Mutating a helical minibinder against an M67 family peptidase

The starting design was a 63-residue minibinder that laid two helices against an M67 family peptidase from Candidatus Bathyarchaeota.

Target sequence: MLVINKADLEKIVSHAARGFPNEVCGILTGRRRRGAKLVEGVHEITNVLSSPFRYEMDPEEQLRVFEEAEAKSLEVLGFYHSHPYSDASPSAVDRSLASYRGLSYVIYSIPTKSVASFVWNGESFEAEEVRVVAGNRNRLFPLEK

Starting binder: MEDEEDEEEERRRRRRRRKMTSKGRRKLREIRKKVREYYRQGKDTEPINELLRQALAILLSRR

The predicted pose of the binder on its target:
């Protein structure tokens, strides 16, 4: 399960809008608790391909995020990218690029305005629940009352 | 009662992270230097992707 507050989800949505018609991408950092991934950072990464159908994250920017996460004792939880013209389902290209077992691959679809997350198990993507929490607190009770 | 066991487990996690910081940071810096050099030389993406996989594996193996 991936838990993300509304403000961080809006950063992904805003990034996708600014990059349209090209795919955008980035890295999610945070903490794991009781099998949940708690997103605490959304890091925009340059897509070096300038393509509406593919992405490739700038490798130096990726490494900078990895070093920053390590220095802050945060984990890399996964990645995100946008689909400017398709739904939030992983493409054949997305599957061919998956290599990090256990990490989240978050897809935001601009045309459907939907977000989905998938976890690579070594053979396929498995759908992962995305829970959007109100506010900016990391409580055990992300839902109201 | 059980609070002391939770604190000890957290202390063990912190110690493991500290052991990783110096050695892991040095390895990550070396990988970054190689990626920068390969990228500047216009190397194919697969050697760079392999280095990125190694970098992430360092982080994930020390959690």
């Amino acid at each position: 399960m991936l838990v993300i507050n509304k403000a961080d989800l809006e950063k992904i949505v805003s990034h996708a809008a600014r990059g349209f018609p090209n795919e955008v991408c980035g890295i999610l950092t945070g903490r794991r608790r009781r099998g949940a991934k708690l997103v605490e950072g959304v890091h925009e990464i340059t897509n070096v391909l300038s393509s509406p159908f593919r992405y490739e994250m700038d490798p130096e920017e990726q490494l900078r995020v990895f070093e920053e996460a390590e220095a802050k004792s945060l984990e890399v939880l996964g990645f995100y990218h946008s689909h400017p013209y398709s739904d939030a389902s992983p493409s054949a290209v997305d599957r061919s690029l998956a290599s990090y077992r256990g990490l989240s691959y978050v897809i935001y679809s601009i045309p459907t305005k939907s977000v989905a997350s998938f976890v690579w198990n070594g053979e396929s993507f498995e759908a992962e629940e995305v829970r959007v929490v109100a506010g900016n607190r990391n409580r055990l009770f992300p839902l109201e009352k | 009662m059980e609070d002391e066991e939770d604190e000890e487990e957290e202390r063990r996690r912190r110690r493991r992270r500290r052991k990783m910081t110096s050695k892991g940071r040095r390895k990550l810096r070396e990988i970054r230097k190689k990626v920068r050099e390969y990228y500047r030389q216009g190397k194919d993406t697969e050697p760079i992707n392999e280095l990125l996989r190694q970098a992430l594996a360092i982080l994930l193996s020390r959690r």

Nothing was measured in the lab: every structure was predicted, and each effect was judged from the computed interface.

The site centred on a target helix presenting nonpolar P59, L63 and F66, edged by acidic E60, E67 and E70. From the binder's first helix, I31, V35 and Y39 covered the P59 and L63 patch, while R32 and R36 formed salt bridges with target E67 and E60, respectively. From the second, I48 and L52 met target P59, and A55, L56 and L59 gathered around target F66. This design was the first incumbent, the best so far, from which each mutant was made and against which it was judged.

The first mutant combined L28D, I31S and V35W, and predicted affinity fell steeply. No reliable pose emerged. I31 had rested on target L63, and V35 on both P59 and L63. Serine may have removed nonpolar cover while tryptophan crowded the patch, and the aspartate introduced a negative charge near target E67.

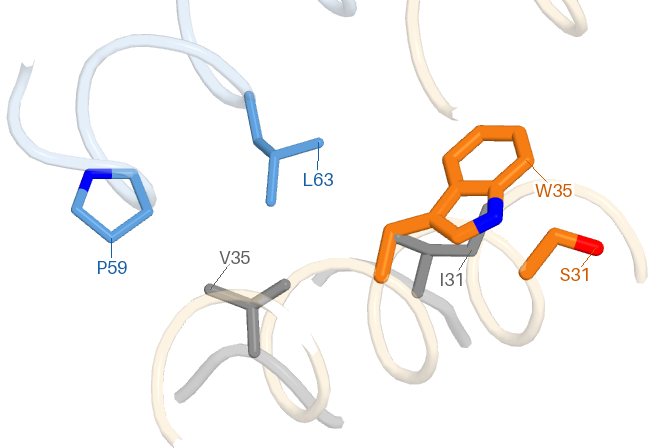
V35W and I31S overlaid on the earlier pose by target P59 and L63, with old side chains gray, new ones orange and target residues blue. In every panel, a dashed line is a polar contact in that particular model; a bond that most other predictions lack is treated as absent in the text.

R17W, L28V and R63F left predicted affinity about level. The terminal phenylalanine lay against target S73, L74 and E75, where arginine had only grazed E75, and the other two positions stayed marginal. Binder L56 meanwhile lost target F79 and L103, perhaps offsetting the new packing. The mutations were not kept.

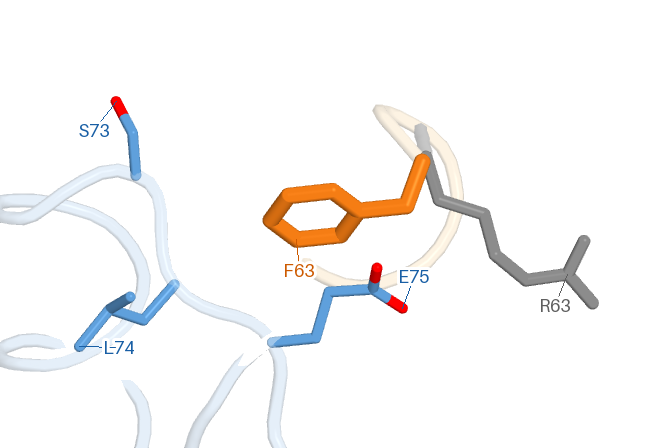
R63F beside target S73, L74 and E75.

With R17K, R29W and A55P came a large predicted loss, and the binder could not be placed with confidence. Both arginines had been peripheral, whereas A55 sat within the second helix against target F66. Proline lacks the backbone hydrogen a helix needs, making it the likeliest cause, though it was not tested alone.

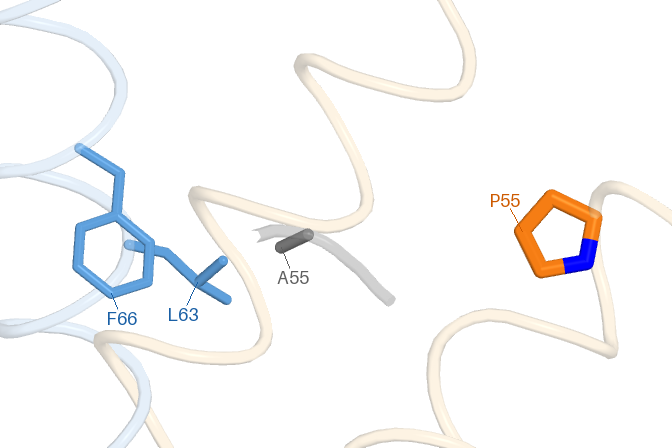
A55P overlaid on the earlier pose, with target L63 and F66.

R36F, L52E and R63Y lowered predicted affinity sharply, leaving no dependable pose. L52 had nestled among target P59, Q62 and L63, where burying a carboxylate would probably be costly. R36F also removed the charge that had paired with target E60.

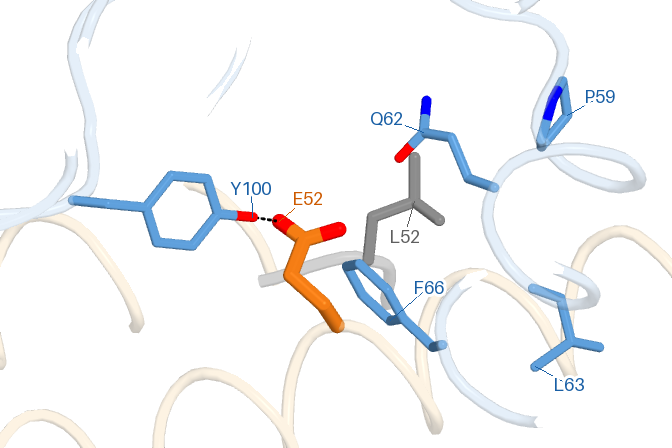
L52E with target P59, Q62, L63 and F66.

A55Y, L59A and L60Q produced a large predicted gain. Where A55 had touched only target F66, tyrosine spanned L63 and F66 and hydrogen-bonded to E70, a good match for a nonpolar patch with an acidic rim. A59 gave up leucine's contacts with target F66 and E70, possibly making room for the ring. Q60 traded target L103 for E75 and V76, hydrogen-bonding to the V76 backbone. The pose shifted, and binder R36 now paired with target E67. The credit could not be divided, and all three mutations passed into the new incumbent.

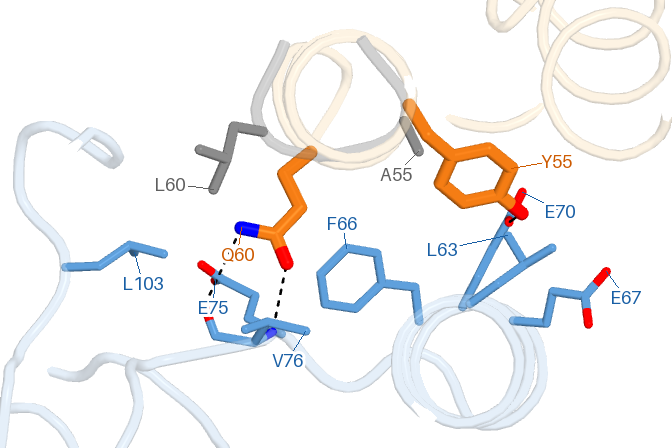
A55Y and L60Q with target L63, F66, E70, E75 and V76.

Predicted affinity fell with L28F, R32A and R63V. Alanine kept position 32 on target L63 but forfeited the salt bridge to E67. F28 only brushed target E70, as leucine had, and the binder's last residue stayed free. Hydrogen bonds from binder R53 to target S99 and binder Y55 to target E70 also disappeared, so the loss had several possible sources.

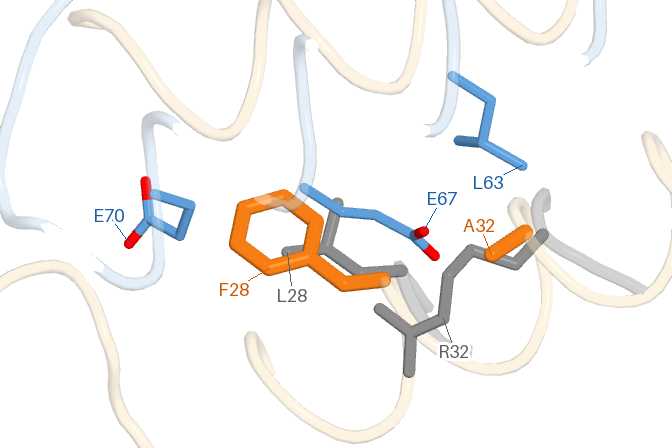
R32A and L28F near target L63, E67 and E70.

The next mutant, L28K, R32K and L56W, brought a predicted loss. The lysines looked well matched, K28 pairing with target E70 and K32 preserving the bridge to E67. Tryptophan, however, exchanged target V76 for L103, and binder L52 came off target F66. Its bulk may have disturbed the neighbouring packing more than an added salt bridge could repay.

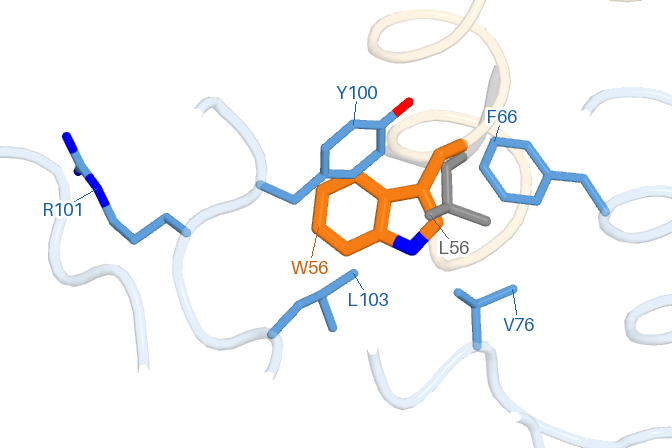
L56W among target F66, V76, Y100 and L103.

L28V, Y39E and L56A sent predicted affinity far down, with no trustworthy pose to inspect. Y39 had hydrogen-bonded to target D58 and lain over P59 and E60, so a glutamate there would face two acids and plausibly be repelled. L56A also shortened a side chain that had reached target F66, V76 and Y100, but its share was unclear.

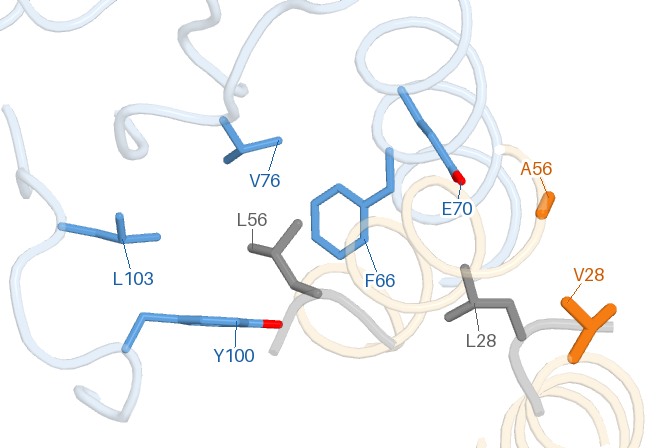
L56A and L28V overlaid on the earlier pose, with target F66, E70, V76 and Y100.

A large predicted loss followed L56M, Q60K and R63K. Methionine retained leucine's partners, and K63 merely grazed target E75. K60 let go of target E75 and V76, including the backbone hydrogen bond, and binder R53 lost its bond to target S99. These modest changes did not readily explain so steep a fall.

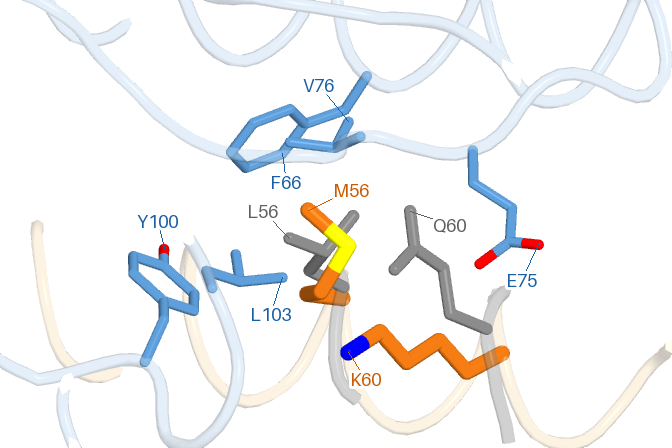
L56M and Q60K with target F66, E75, V76, Y100 and L103.

For L28H, L52I and A59R, predicted affinity dropped heavily and the pose became uncertain. L52 had fitted against target P59, Q62, L63 and F66. Isoleucine is just as nonpolar but branches nearer the backbone, which may have spoiled that fit. Arginine at the previously free position 59 could equally have crowded binder Y55, one turn away.

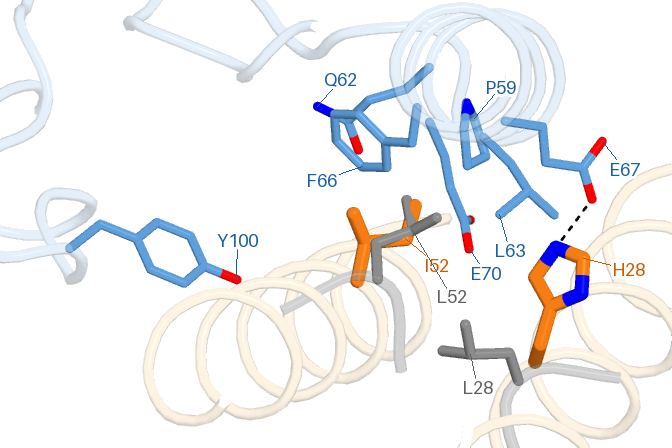
L52I and L28H with target P59, Q62, L63, F66 and E70.

L52W, Y55K and R63W gave a large predicted loss and no convincing placement. Both binder residues that spanned target L63 and F66 had changed at once. Tryptophan was perhaps too large for the leucine's seat, and lysine offered no flat ring to replace the tyrosine's.

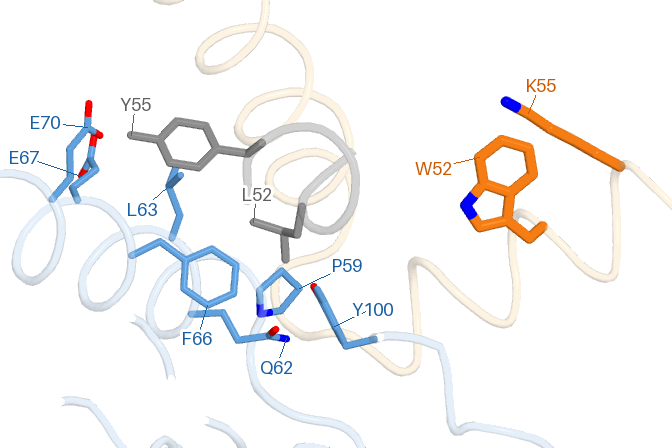
L52W and Y55K overlaid on the earlier pose, with target P59, L63, F66 and E70.

With M1S, K27R and R32A, predicted affinity rose. Positions 1 and 27 made no lasting target contact before or after. A32 stayed on target L63 without the bridge to E67, binder L28 settled against target E70, and binder Y55 exchanged its hydrogen bond to target E70 for packing against E67. Removing the long arginine may have let its neighbours settle, but R32A had also appeared in a losing mutant, so the contacts did not establish the cause. This mutant became the incumbent, carrying all three mutations forward.

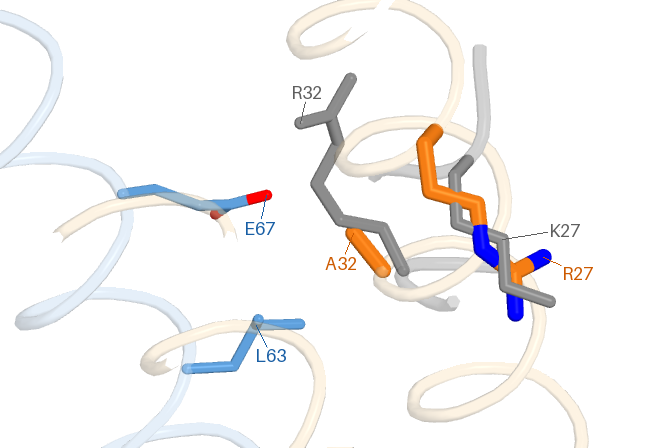
R32A and K27R with target L63 and E67.

R18K, Y39A and R62E made no appreciable difference to predicted affinity, and the incumbent stayed. Binder positions 18 and 62 remained off the target. A39 still touched target E60 but lost P59 and the hydrogen bond to D58, suggesting that those tyrosine contacts were dispensable.

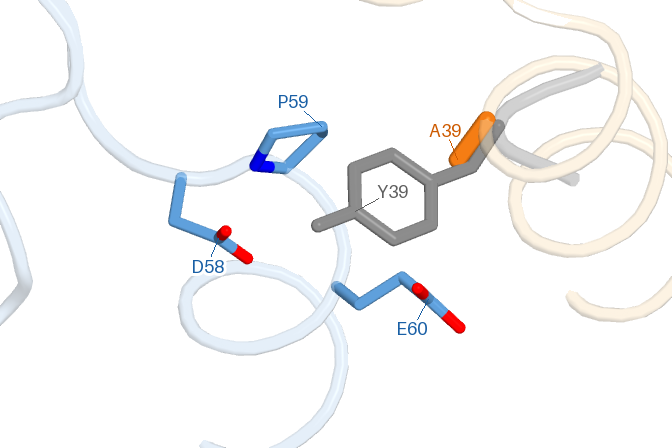
Y39A beside target D58, P59 and E60.

Y39F, N49H and L52V led to a predicted loss. H49 gained a hydrogen bond to target E56 and contact with P59, where asparagine had scarcely reached the target. F39 lost the bond to target D58, which had just appeared expendable. Suspicion therefore fell on the shorter V52, which no longer reached target L63, although binder R36 lost that residue too.

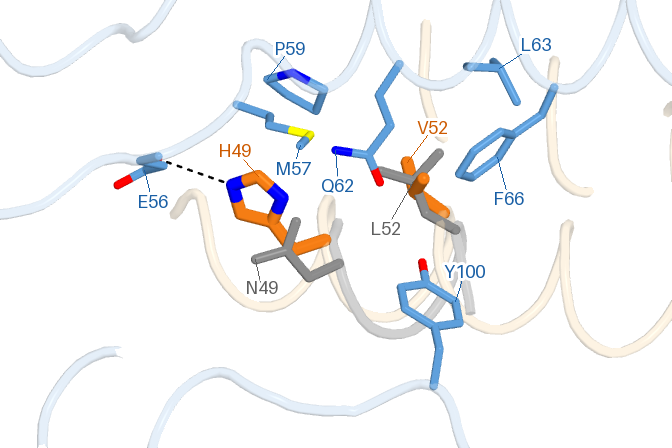
L52V and N49H with target E56, P59, Q62, L63 and F66.

Predicted affinity held steady with R25E, T45A and R53F, which were not retained. A45 could not keep threonine's hydrogen bond to target E56. F53 left target S99 but stayed on Y100, bonding to it through the binder backbone, and position 25 remained out of contact. Either these edge interactions mattered little or the changes cancelled.

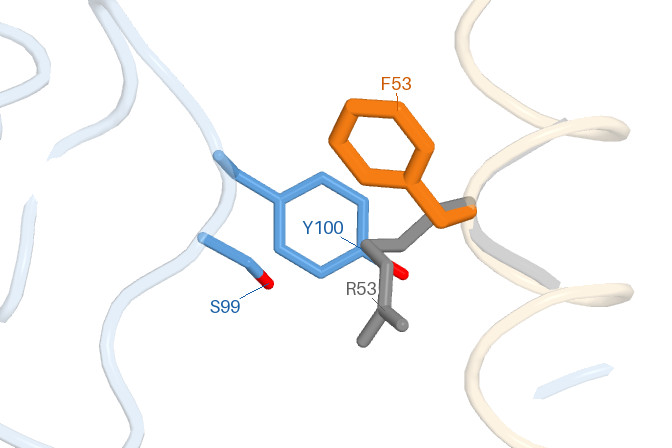
R53F beside target S99 and Y100.

T45S, L56A and A57D were about neutral for predicted affinity, leaving the incumbent in place. Serine preserved the bond to target E56, and D57 found no partner. A56 lost target V76 but still touched F66 and Y100, so a large side chain seemed unnecessary in this setting. Binder Q60 also lost its bond to the target V76 backbone without evident net cost.

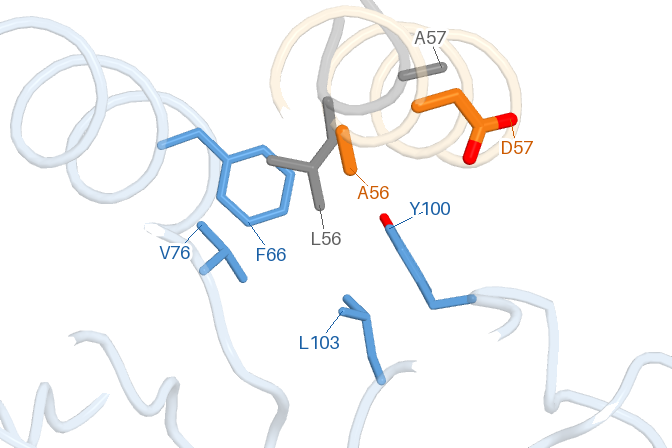
L56A and A57D with target F66, V76, Y100 and L103.

The mutant bearing R36N, Y39I and L52M showed neither a clear predicted gain nor a loss, and was set aside. Flexible methionine reached all of leucine's partners, target P59, Q62, L63 and F66, which probably explained its tolerance. I39 stayed on target P59 and E60. N36 gave up the salt bridge to target E67, suggesting that this pairing was not essential.

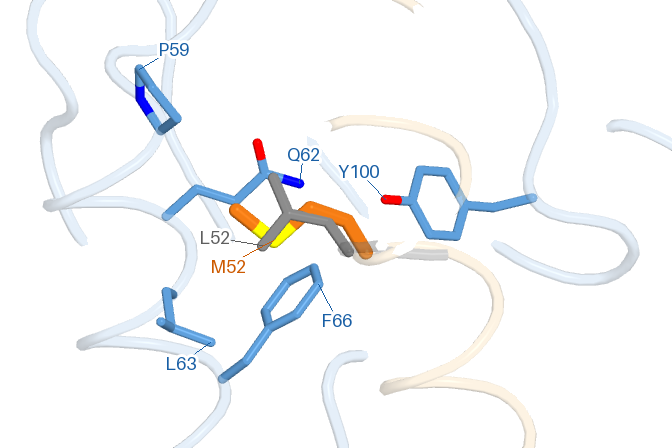
L52M among target P59, Q62, L63 and F66.

After E9D, Y55F and L56A, predicted affinity fell a long way. The binder adopted a different pose: F55 lay on target P59, Q62 and L63 instead of L63, F66 and E67, and A56 moved to target S99 and Y100. Position 9 stayed out of contact. Since L56A had been tolerated in other company, losing the tyrosine hydroxyl, alone or together with the leucine, may have loosened the hold around target F66. The incumbent showed no hydrogen bond from that hydroxyl, however, so the mechanism remained uncertain.

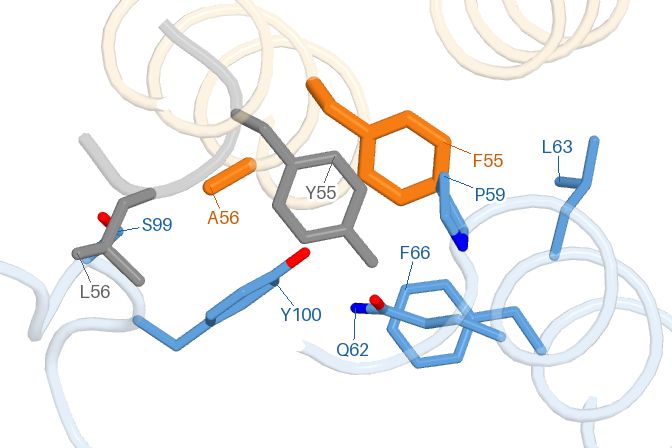
Y55F and L56A with the old binder overlaid on the new pose, near target P59, L63, F66 and Y100.

R25Q, Y39L and Q60E left predicted affinity essentially unchanged and were not adopted. Leucine covered target P59 and E60 without bonding to D58, and position 25 stayed free. The binder's new glutamate lost target E75 and V76, much as lysine had, which argued against blaming the lysine mutant's fall on those lost contacts alone.

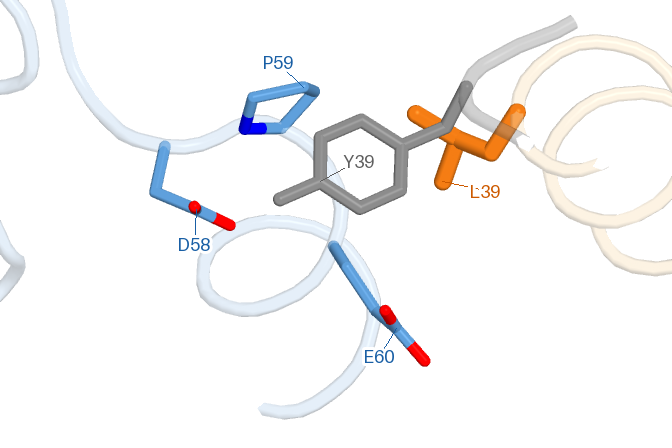
Y39L beside target D58, P59 and E60.

The best design overall carried M1S, K27R, R32A, A55Y, L59A and L60Q. It showed a large predicted gain over the start and a confidently modelled interface.

Final binder: SEDEEDEEEERRRRRRRRKMTSKGRRRLREIAKKVREYYRQGKDTEPINELLRQYLAIAQSRR

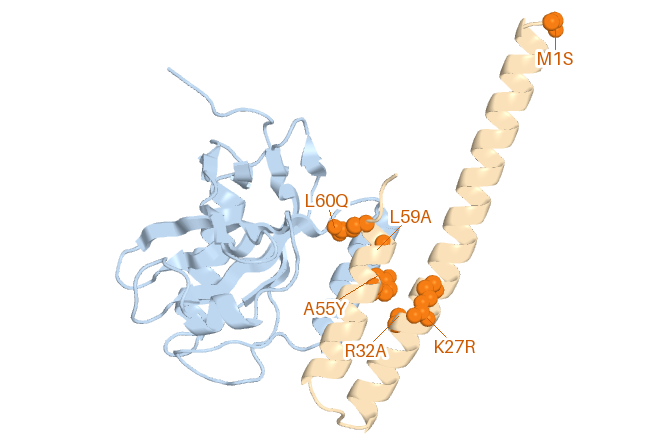
The final complex, with the target pale blue, the binder pale orange and side chains that differ from the start as orange spheres.

The predictions favored a binder that covered target P59, L63 and F66 with well-fitted side chains on intact helices. Binder positions 52 and 55 appeared to carry the interface. Position 52 suited leucine or methionine, while every mutant with glutamate, isoleucine, valine or tryptophan there lost predicted affinity. Position 55 did best as tyrosine, introduced alongside A59 and Q60, and mutants with proline, lysine or phenylalanine there fared poorly. Binder A32 and V35 added compact nonpolar cover on target L63, and binder L56 linked target F66, V76 and Y100, though alanine sufficed in one setting.

The rim was more forgiving: binder positions 36, 39, 45, 53 and 60 each accepted a replacement, and extra polar contacts did not guarantee a predicted gain. Because the mutations always came in groups, these preferences remained inferences. They pointed toward preserving the close nonpolar fit and avoiding charge or oversized rings at position 52, tryptophan at 35 or 56, proline in the second helix, and an acid at 39 facing target D58 and E60.